# Single replacements in a minibinder against bacterial single-stranded DNA-binding protein

The starting design was a 78-residue minibinder, modelled with a helix and a strand lying against a bacterial single-stranded DNA-binding protein.

Target sequence: MSSLNRVILIGRLVRDPELRTTNTGKSVVEFSIAVDKRFKPQDPSQPTADFFRCKAWDKTAEFVSNYLSKGRLAAVEGRIETRKFVDKEGNNREIFEIVADSVQGLDRPRDDAPGNAGGGQSYGGGGGRPAGGAAPSPDEYDPFADE

Starting binder sequence: MSETDRRILRVLERRVRRLDALPDRLPGGSANLYVKLPPPGGEFPPPDPLRAPNGDLRPIKRYMRRLLRWARRYFARR

The predicted pose of the binder on its target:
């Protein structure tokens, strides 16, 4: 059975991402993307952006942690998943997360400065391969081609 | 048009291509598509979630083509 579960977000990272390693040795990062609301709320106490909780694994997580930082504009593609856990009061909780399988920087690390045009298009393809980086950016590589 | 705008268009173009390569109907499946973009200077088409609980992708494909057409016009005027 095939299903389509797809999320596309274009927005800014809320804070610097922090890479973690699980007990099984997998890399993971959790990060939030802010997307400005289409219409400004009438109530000034309401936020002007929507916030989306995202998670990335392995190569995608390493890319996010190594190449993106607070305030960067990024495209995040992935699927929405639920996560269940027991809080410290013993209550069953369920939250929604976006599990990113593609993340791409859209602006320069210097906040849209013209002239630094090179980094964004290689991020999803191999820009997240910093170390041992004999093949850091395949020119035509797209990690989401097998979607 | 800025380099950021070009990159946004390439993201949308790639998604339309991949979506169009899928069958129009996912047998036994379902579909949800969520698209959230920063606010454009114009408003149509809006980036809203799309659902196809019966797996019929035709409305979703149509929406994404309309969104791409809108984005091309919008960014071309900037």
């Amino acid at each position: 059975m095939s299903s389509l579960n797809r999320v596309i977000l274009i927005g800014r990272l809320v804070r610097d991402p922090e890479l973690r390693t699980t007990n099984t040795g997998k890399s993971v990062v959790e990060f939030s993307i802010a997307v400005d609301k289409r219409f400004k709320p009438q109530d000034p106490s309401q936020p002007t952006a929507d916030f989306f909780r995202c998670k990335a694994w392995d190569k995608t997580a390493e890319f996010v942690s190594n190449y993106l930082s607070k305030g960067r504009l990024a495209a995040v593609e992935g699927r929405i998943e639920t996560r269940k856990f027991v809080d410290k009061e013993g209550n069953n909780r369920e939250i929604f997360e976006i599990v990113a399988d593609s993340v791409q920087g859209l602006d320069r690390p210097r906040d849209d400065a013209p002239g630094n045009a090179g980094g964004g298009q290689s991020y999803g393809g191999g820009g997240g391969r910093p170390a041992g980086g004999a093949a850091p950016s395949p020119d035509e590589y797209d990690p989401f081609a097998d979607e | 048009m800025s380099e950021t705008d070009r990159r946004i268009l390439r993201v949308l173009e790639r998604r339309v291509r991949r979506l169009d390569a899928l069958p129009d109907r996912l047998p036994g499946g379902s579909a949800n598509l969520y698209v959230k973009l920063p606010p454009p200077g114009g408003e149509f088409p809006p980036p809203d979630p799309l659902r196809a609980p019966n797996g019929d992708l035709r409305p979703i494909k149509r929406y994404m083509r309309r969104l791409l057409r809108w984005a091309r016009r919008y960014f071309a005027r900037r």

The binder's first strand, from Ser30 to Lys36, paired through backbone hydrogen bonds with the target strand running from Ser3 to Ile10. Its first helix covered target Ile8, Ile10, Ala75 and Leu106 and reached the charged pair Arg6 and Glu77. The loops flanking the binder strand met target Ser2 and Ser3 at one end, and Ile10, Asp36 and Arg38 at the other.

All structures and changes in binding described here were computed, and none was measured. Each variant was made from the running best and compared with it, and a replacement was carried forward only where stated.

## 1. Pro38Arg

Binder Pro38, in the loop after the first strand, rested against target Ile10. Arginine here was predicted to weaken binding. It formed a salt bridge with target Asp36, but the pose shifted, the Ile10 contact disappeared and binder Pro39 lost touch with Asp36. The new ion pair apparently did not repay the lost packing.

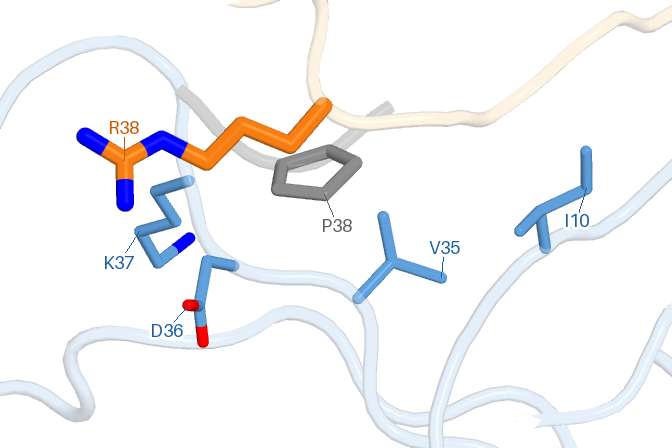
Pro38Arg, with the old side chain in gray, the new one in orange, and target Ile10, Val35, Asp36 and Lys37 in blue. Only one of the repeated predictions is pictured each time, with dashes for its possible hydrogen bonds; the text goes by what most predictions agree on, which may be fewer bonds.

## 2. Arg18His

In the first helix, binder Arg18 formed a salt bridge with target Asp142, touched Phe144 and hydrogen-bonded to its backbone, while lying near the like-charged target Arg6. Histidine left predicted binding about the same. It held no lasting contact with the target, although the backbone of binder Phe44 gained a hydrogen bond to target Arg38. The contacts with the target's tail may have been worth little, or their loss may have been offset by the new bond and reduced repulsion.

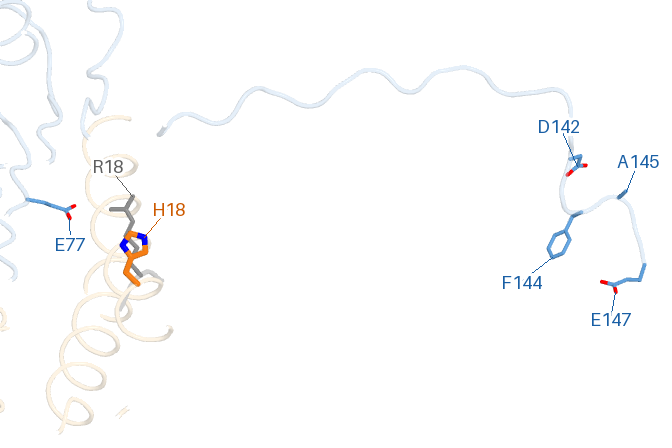
Arg18His with target Glu77, Asp142, Phe144, Ala145 and Glu147.

## 3. Pro39Ala

The binder's loop residue Pro39 lay against target Asp36 and Arg38. The alanine variant came out level in the prediction. Ala39 only grazed Arg38, suggesting that neither the proline ring nor its packing contributed much.

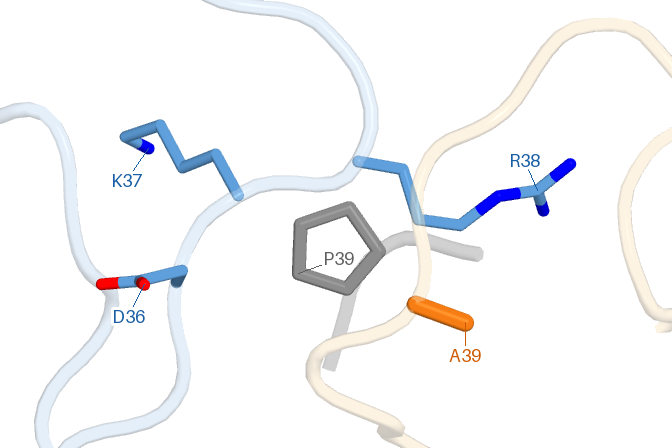
Pro39Ala beside target Asp36, Lys37 and Arg38.

## 4. Leu26His

Binder Leu26, in the loop before the first strand, contacted target Ser2 and Ser3. Histidine brought a large predicted loss. The variant could not be placed reliably on the target, so its contacts were unknown. A flat, polar ring may have been a poor substitute for an aliphatic side chain at the entrance to the paired strands.

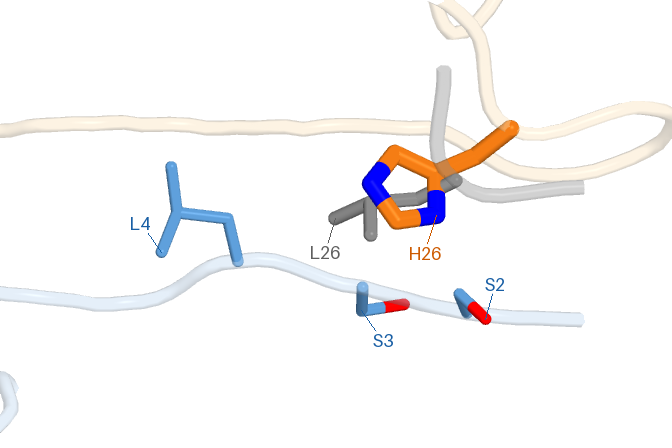
Leu26His near target Ser2, Ser3 and Leu4.

## 5. Ala31Ser

Ala31, in the binder's first strand, sat against target Leu4. Serine was predicted to destabilize the complex, and no dependable pose emerged. One plausible cost was placing a hydroxyl group, which needs a hydrogen-bond partner, beside a nonpolar side chain.

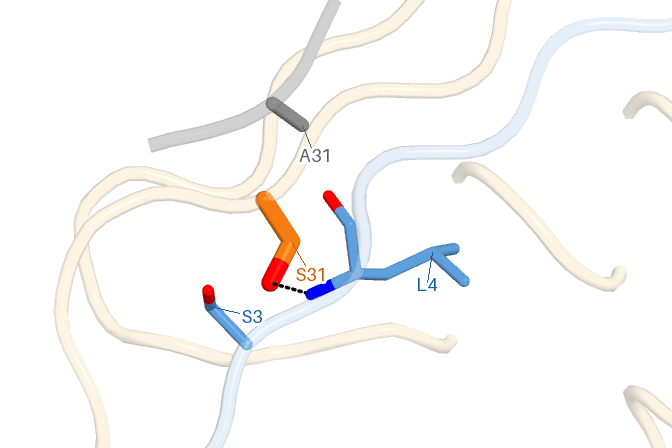
Ala31Ser with target Ser3 and Leu4.

## 6. Leu26Ala

This replacement cut binder Leu26, the loop contact with target Ser2 and Ser3, back to a methyl group. The variant came out far behind in the prediction, with its position on the target uncertain. Taken with the histidine result, this suggested that the site needed bulk as well as nonpolar character.

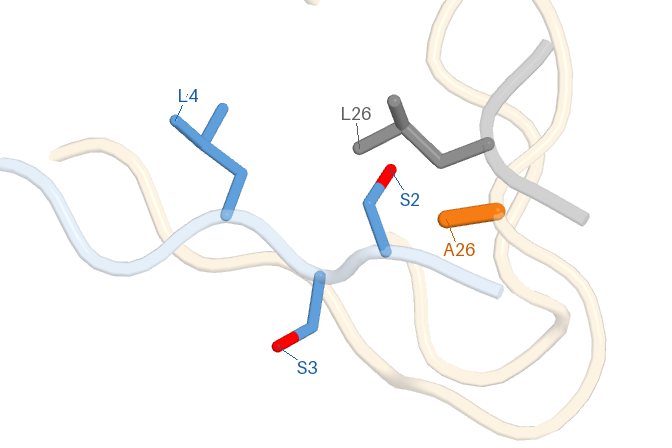
Leu26Ala near target Ser2, Ser3 and Leu4.

## 7. Arg15Lys

Binder Arg15, in the first helix, formed a salt bridge with target Glu77 and lay against Ile8 and the like-charged Arg6. Lysine was predicted to weaken binding greatly. No trustworthy pose was available to explain why, but positive charge alone was evidently insufficient. Lysine may have kept the repulsion from Arg6 while losing arginine's broader packing and hydrogen bonding.

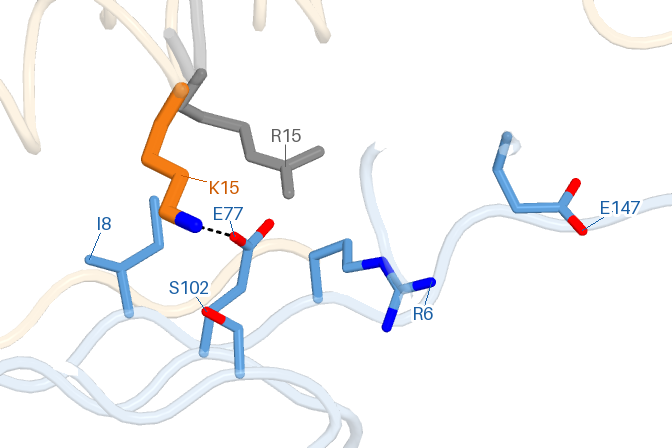
Arg15Lys among target Arg6, Ile8, Glu77, Ser102 and Glu147.

## 8. Val35Lys

Val35, in the binder's first strand, only brushed target Ile8. A large predicted loss followed its replacement by lysine, and the binding arrangement was left unresolved. Valine favors strand geometry and suits nonpolar surroundings, so a long, charged side chain may have disturbed more than the light contact implied.

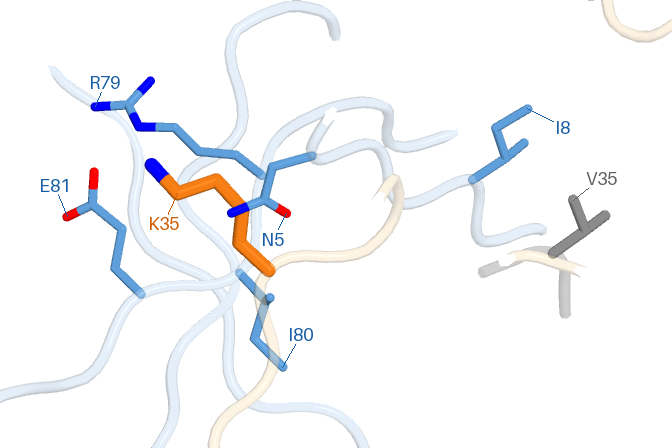
Val35Lys laid onto the earlier design's pose, with target Asn5, Ile8, Arg79, Ile80 and Glu81.

## 9. Pro49His

Binder Pro49 lay in the second strand and had no persistent contact with the target. Histidine was predicted to strengthen binding greatly, and this variant became the running best. His49 made no lasting contact either. Elsewhere, binder Ser30 gained a backbone hydrogen bond with target Ser2, and binder Lys36 lost its contact with target Val35. These changes did not readily explain so large a gain. Removing proline, which restricts the backbone and lacks an amide hydrogen, may have helped the binder's own fold.

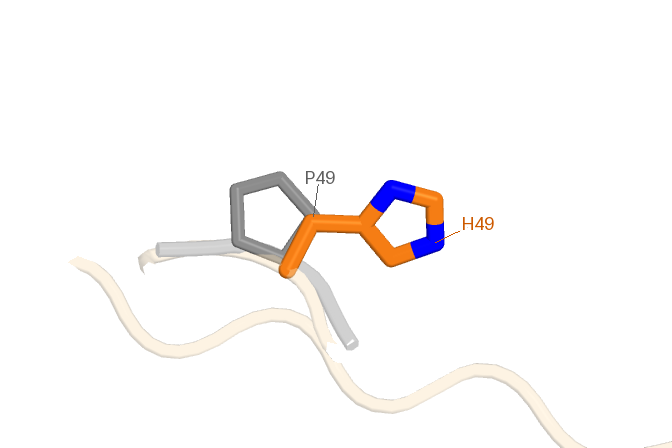
Pro49His, with no target residue close enough to be drawn.

## 10. Ala31Val

In the design now carrying His49, valine replaced binder Ala31, the strand residue touching target Leu4. It was predicted to destabilize the complex severely. Val31 still met Leu4, but the pose moved: binder Ile8 parted from target Leu106, and binder Ser30 lost its bond to target Ser2, although binder Lys36 regained target Val35. The branched side chain probably needed more room than the site allowed.

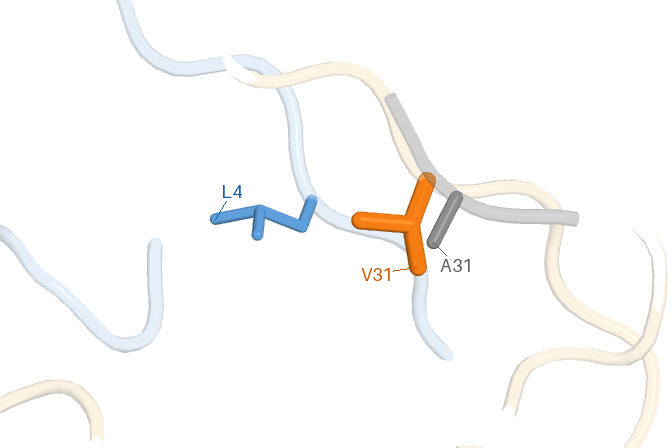
Ala31Val beside target Leu4.

## 11. Lys36Glu

Binder Lys36 ended the first strand, pairing its backbone with target Ile8 and Ile10 and lying across Leu9 and Phe52. With glutamate, the design fell far behind in the prediction. Those contacts survived, and packing even increased along binder positions 34 to 36, but the new carboxylate sat near target Asp50. Repulsion between the acids was the likeliest cause.

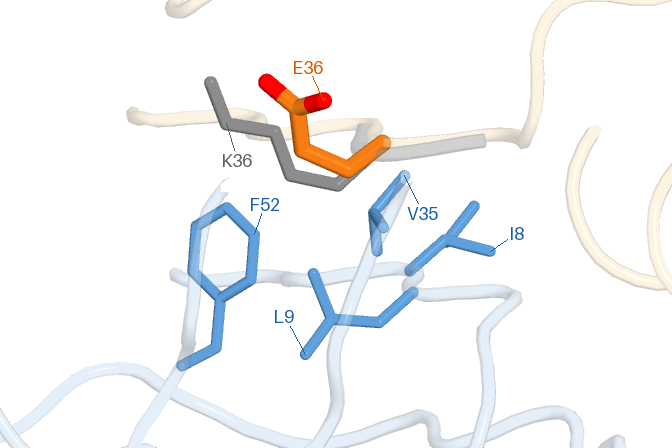
Lys36Glu, with the old binder laid onto the new pose, beside target Ile8, Leu9, Val35 and Phe52.

## 12. Leu26Val

In the running best, the binder's loop residue Leu26 leaned on target Ser3. Valine gave a predicted loss. It scarcely reached Ser3, and the backbone bond between binder Ser30 and target Ser2 disappeared, while binder Lys36 picked up target Val35. Valine kept the aliphatic character but seemed to lack leucine's reach.

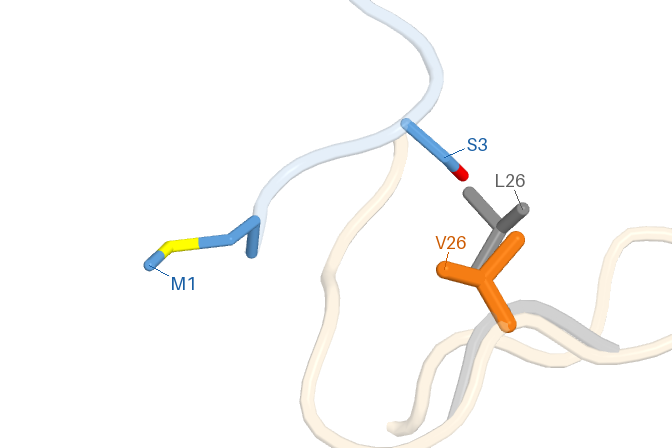
Leu26Val, with the old binder laid onto the new pose, near target Met1 and Ser3.

## 13. Ile8Gln

The binder's own Ile8, in the first helix, nestled against target Ile10 and Leu106. Glutamine was predicted to weaken binding sharply, and the complex could not be modelled with confidence. A polar amide was probably ill suited to this hydrophobic patch, where it would shed water with little hydrogen bonding in return.

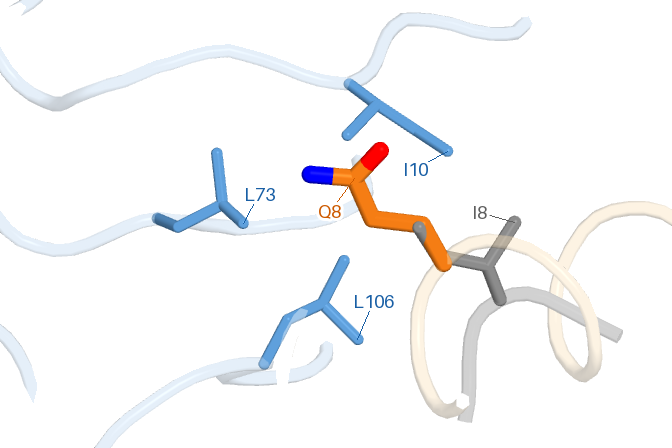
Ile8Gln facing target Ile10, Leu73 and Leu106.

## 14. Leu37Phe

Binder Leu37, in the loop just past the first strand, touched target Ile10. The phenylalanine variant came out behind in the prediction. The ring kept that contact and binder Lys36 gained target Val35, but binder Ser30 lost its backbone bond with target Ser2. The contacts gave no clear explanation, beyond showing that the extra bulk found no new partner.

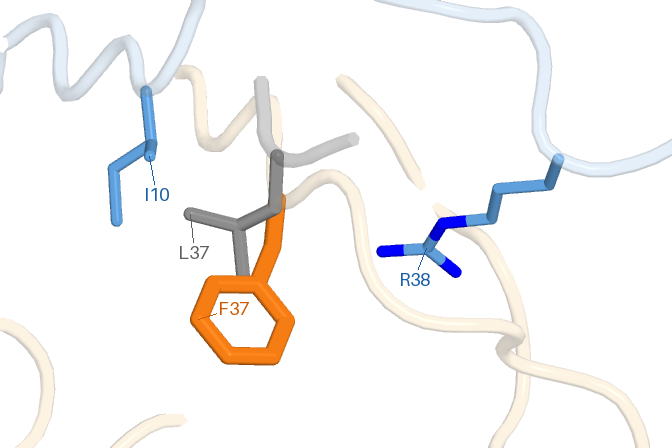
Leu37Phe, with the old binder laid onto the new pose, near target Ile10 and Arg38.

## 15. Asp48Glu

Asp48, in the binder's second strand, had no sustained contact with the target. Lengthening it to glutamate produced a predicted gain, and Glu48 joined His49 in the running best. Glu48 did not engage the target either, and the bond between binder Ser30 and target Ser2 was lost, which suggested that this bond was dispensable. The interface did not account for the gain, which may have arisen within the binder.

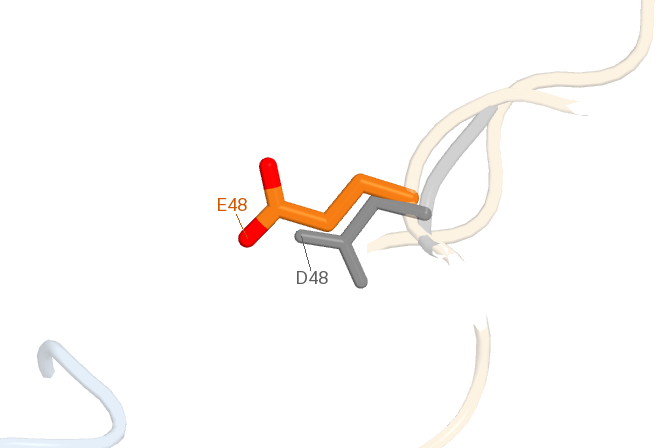
Asp48Glu, with no target residue near enough to be shown.

## 16. Arg15Glu

This replacement reversed the charge of binder Arg15, the helix residue that paired with target Glu77 and touched Arg6 and Ile8. It was predicted to stabilize the complex and was carried forward with Glu48 and His49. Glu15 formed a salt bridge with target Arg6 and kept the Ile8 contact, though it now lay against the like-charged Glu77. Binder Val11 also reached target Glu77, and binder Val35 and Met64 closed onto target Ile8. Either charge faced both attraction and repulsion here, but pairing with Arg6 apparently allowed closer packing, an option that lysine had also lacked.

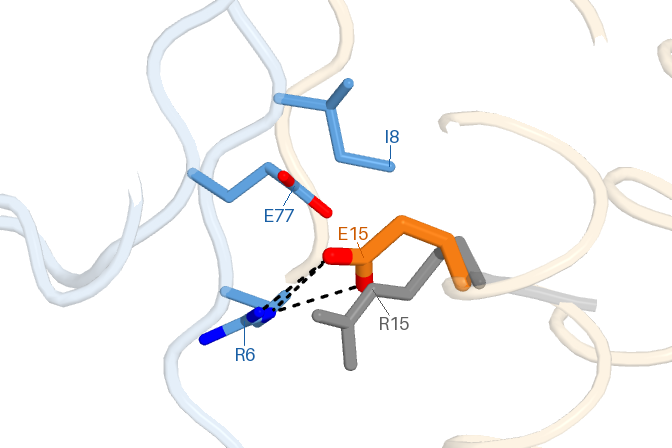
Arg15Glu with target Arg6, Ile8 and Glu77.

## 17. Val35Ala

The binder's strand residue Val35 now rested on target Ile8. Trimming it to alanine was predicted to weaken binding. Ala35 made only glancing contact with Ile8, and binder Leu26 lost touch with target Ser2. As with lysine earlier, the result was consistent with a need for a nonpolar, strand-favoring side chain.

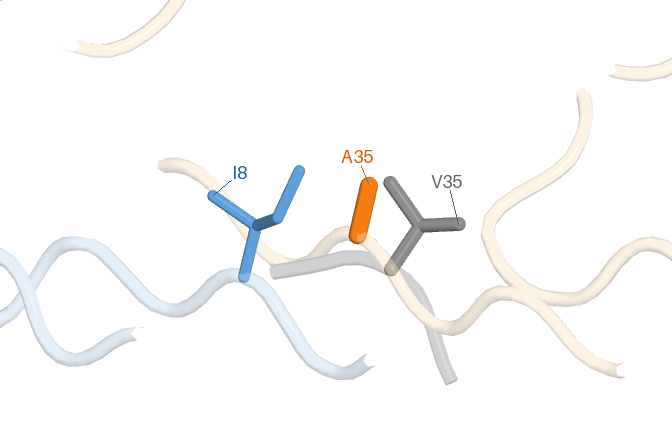
Val35Ala beside target Ile8.

## 18. Ser30Asn

At the start of the first strand, the backbone of binder Ser30 hydrogen-bonded to target Ser3 and Leu4. Asparagine made no appreciable difference to predicted binding and was not kept. The pairing with Leu4 remained, while the bond to Ser3 and the contact of binder Leu26 with target Ser2 were lost. The main-chain pairing, which either residue could supply, seemed to be what mattered.

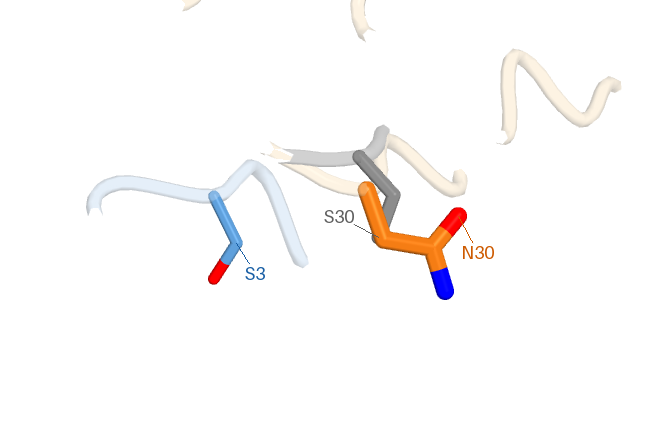
Ser30Asn beside target Ser3.

## 19. Ala31Ile

Isoleucine replaced binder Ala31, which still faced target Leu4 from the first strand. The result was a large predicted loss. Ile31 touched Leu4, but binder Ser30 lost its bond to target Ser3, and binder Val35 and Met64 both came away from target Ile8. As with valine, a branched side chain here appeared to disturb packing well beyond its own site.

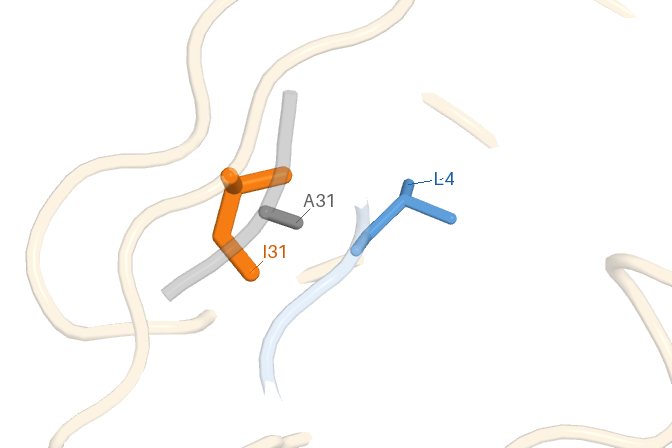
Ala31Ile beside target Leu4.

## The final design and what the target favored

The overall best was variant 16, carrying Arg15Glu/Asp48Glu/Pro49His. It came out far ahead of the starting design in the prediction, and its interface was modelled with confidence.

Final binder sequence: MSETDRRILRVLEREVRRLDALPDRLPGGSANLYVKLPPPGGEFPPPEHLRAPNGDLRPIKRYMRRLLRWARRYFARR

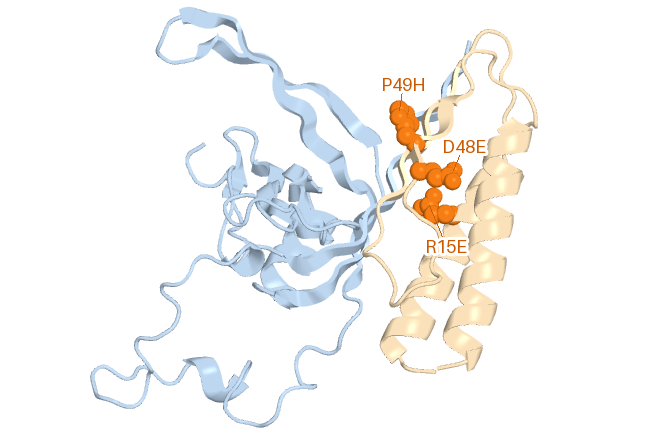
The whole final complex, with the target in pale blue, the binder in pale orange and the side chains of Arg15Glu/Asp48Glu/Pro49His as orange spheres.

The predictions favored a binder strand paired with target Leu4, Arg6, Ile8 and Ile10 through the backbone of binder positions 30, 32, 34 and 36, supported by closely fitted nonpolar side chains. On the binder, these were isoleucine at 8 against target Ile10 and Leu106, a small alanine at 31 against Leu4, valine at 35 against Ile8, and a full-length leucine at 26 beside Ser2 and Ser3. Binder Leu37 and Pro38, both on target Ile10, were each preferred to the one alternative tried.

Among charged residues, the predictions favored glutamate at binder position 15, opposite target Arg6, and lysine at 36, which formed a salt bridge with target Asp50 in the final model. In that model, binder Arg14 provided a partner for target Glu77. Binder positions 18, 30 and 39 tolerated the replacements tested, while Glu48 and His49 brought predicted gains without steady contact with the target.

The changes to avoid, by these predictions, were polar or charged side chains at binder positions 8, 26, 31, 35 and 38, shorter ones at 26 and 35, added bulk at 31 and 37, lysine at 15, and an acid at 36 next to target Asp50.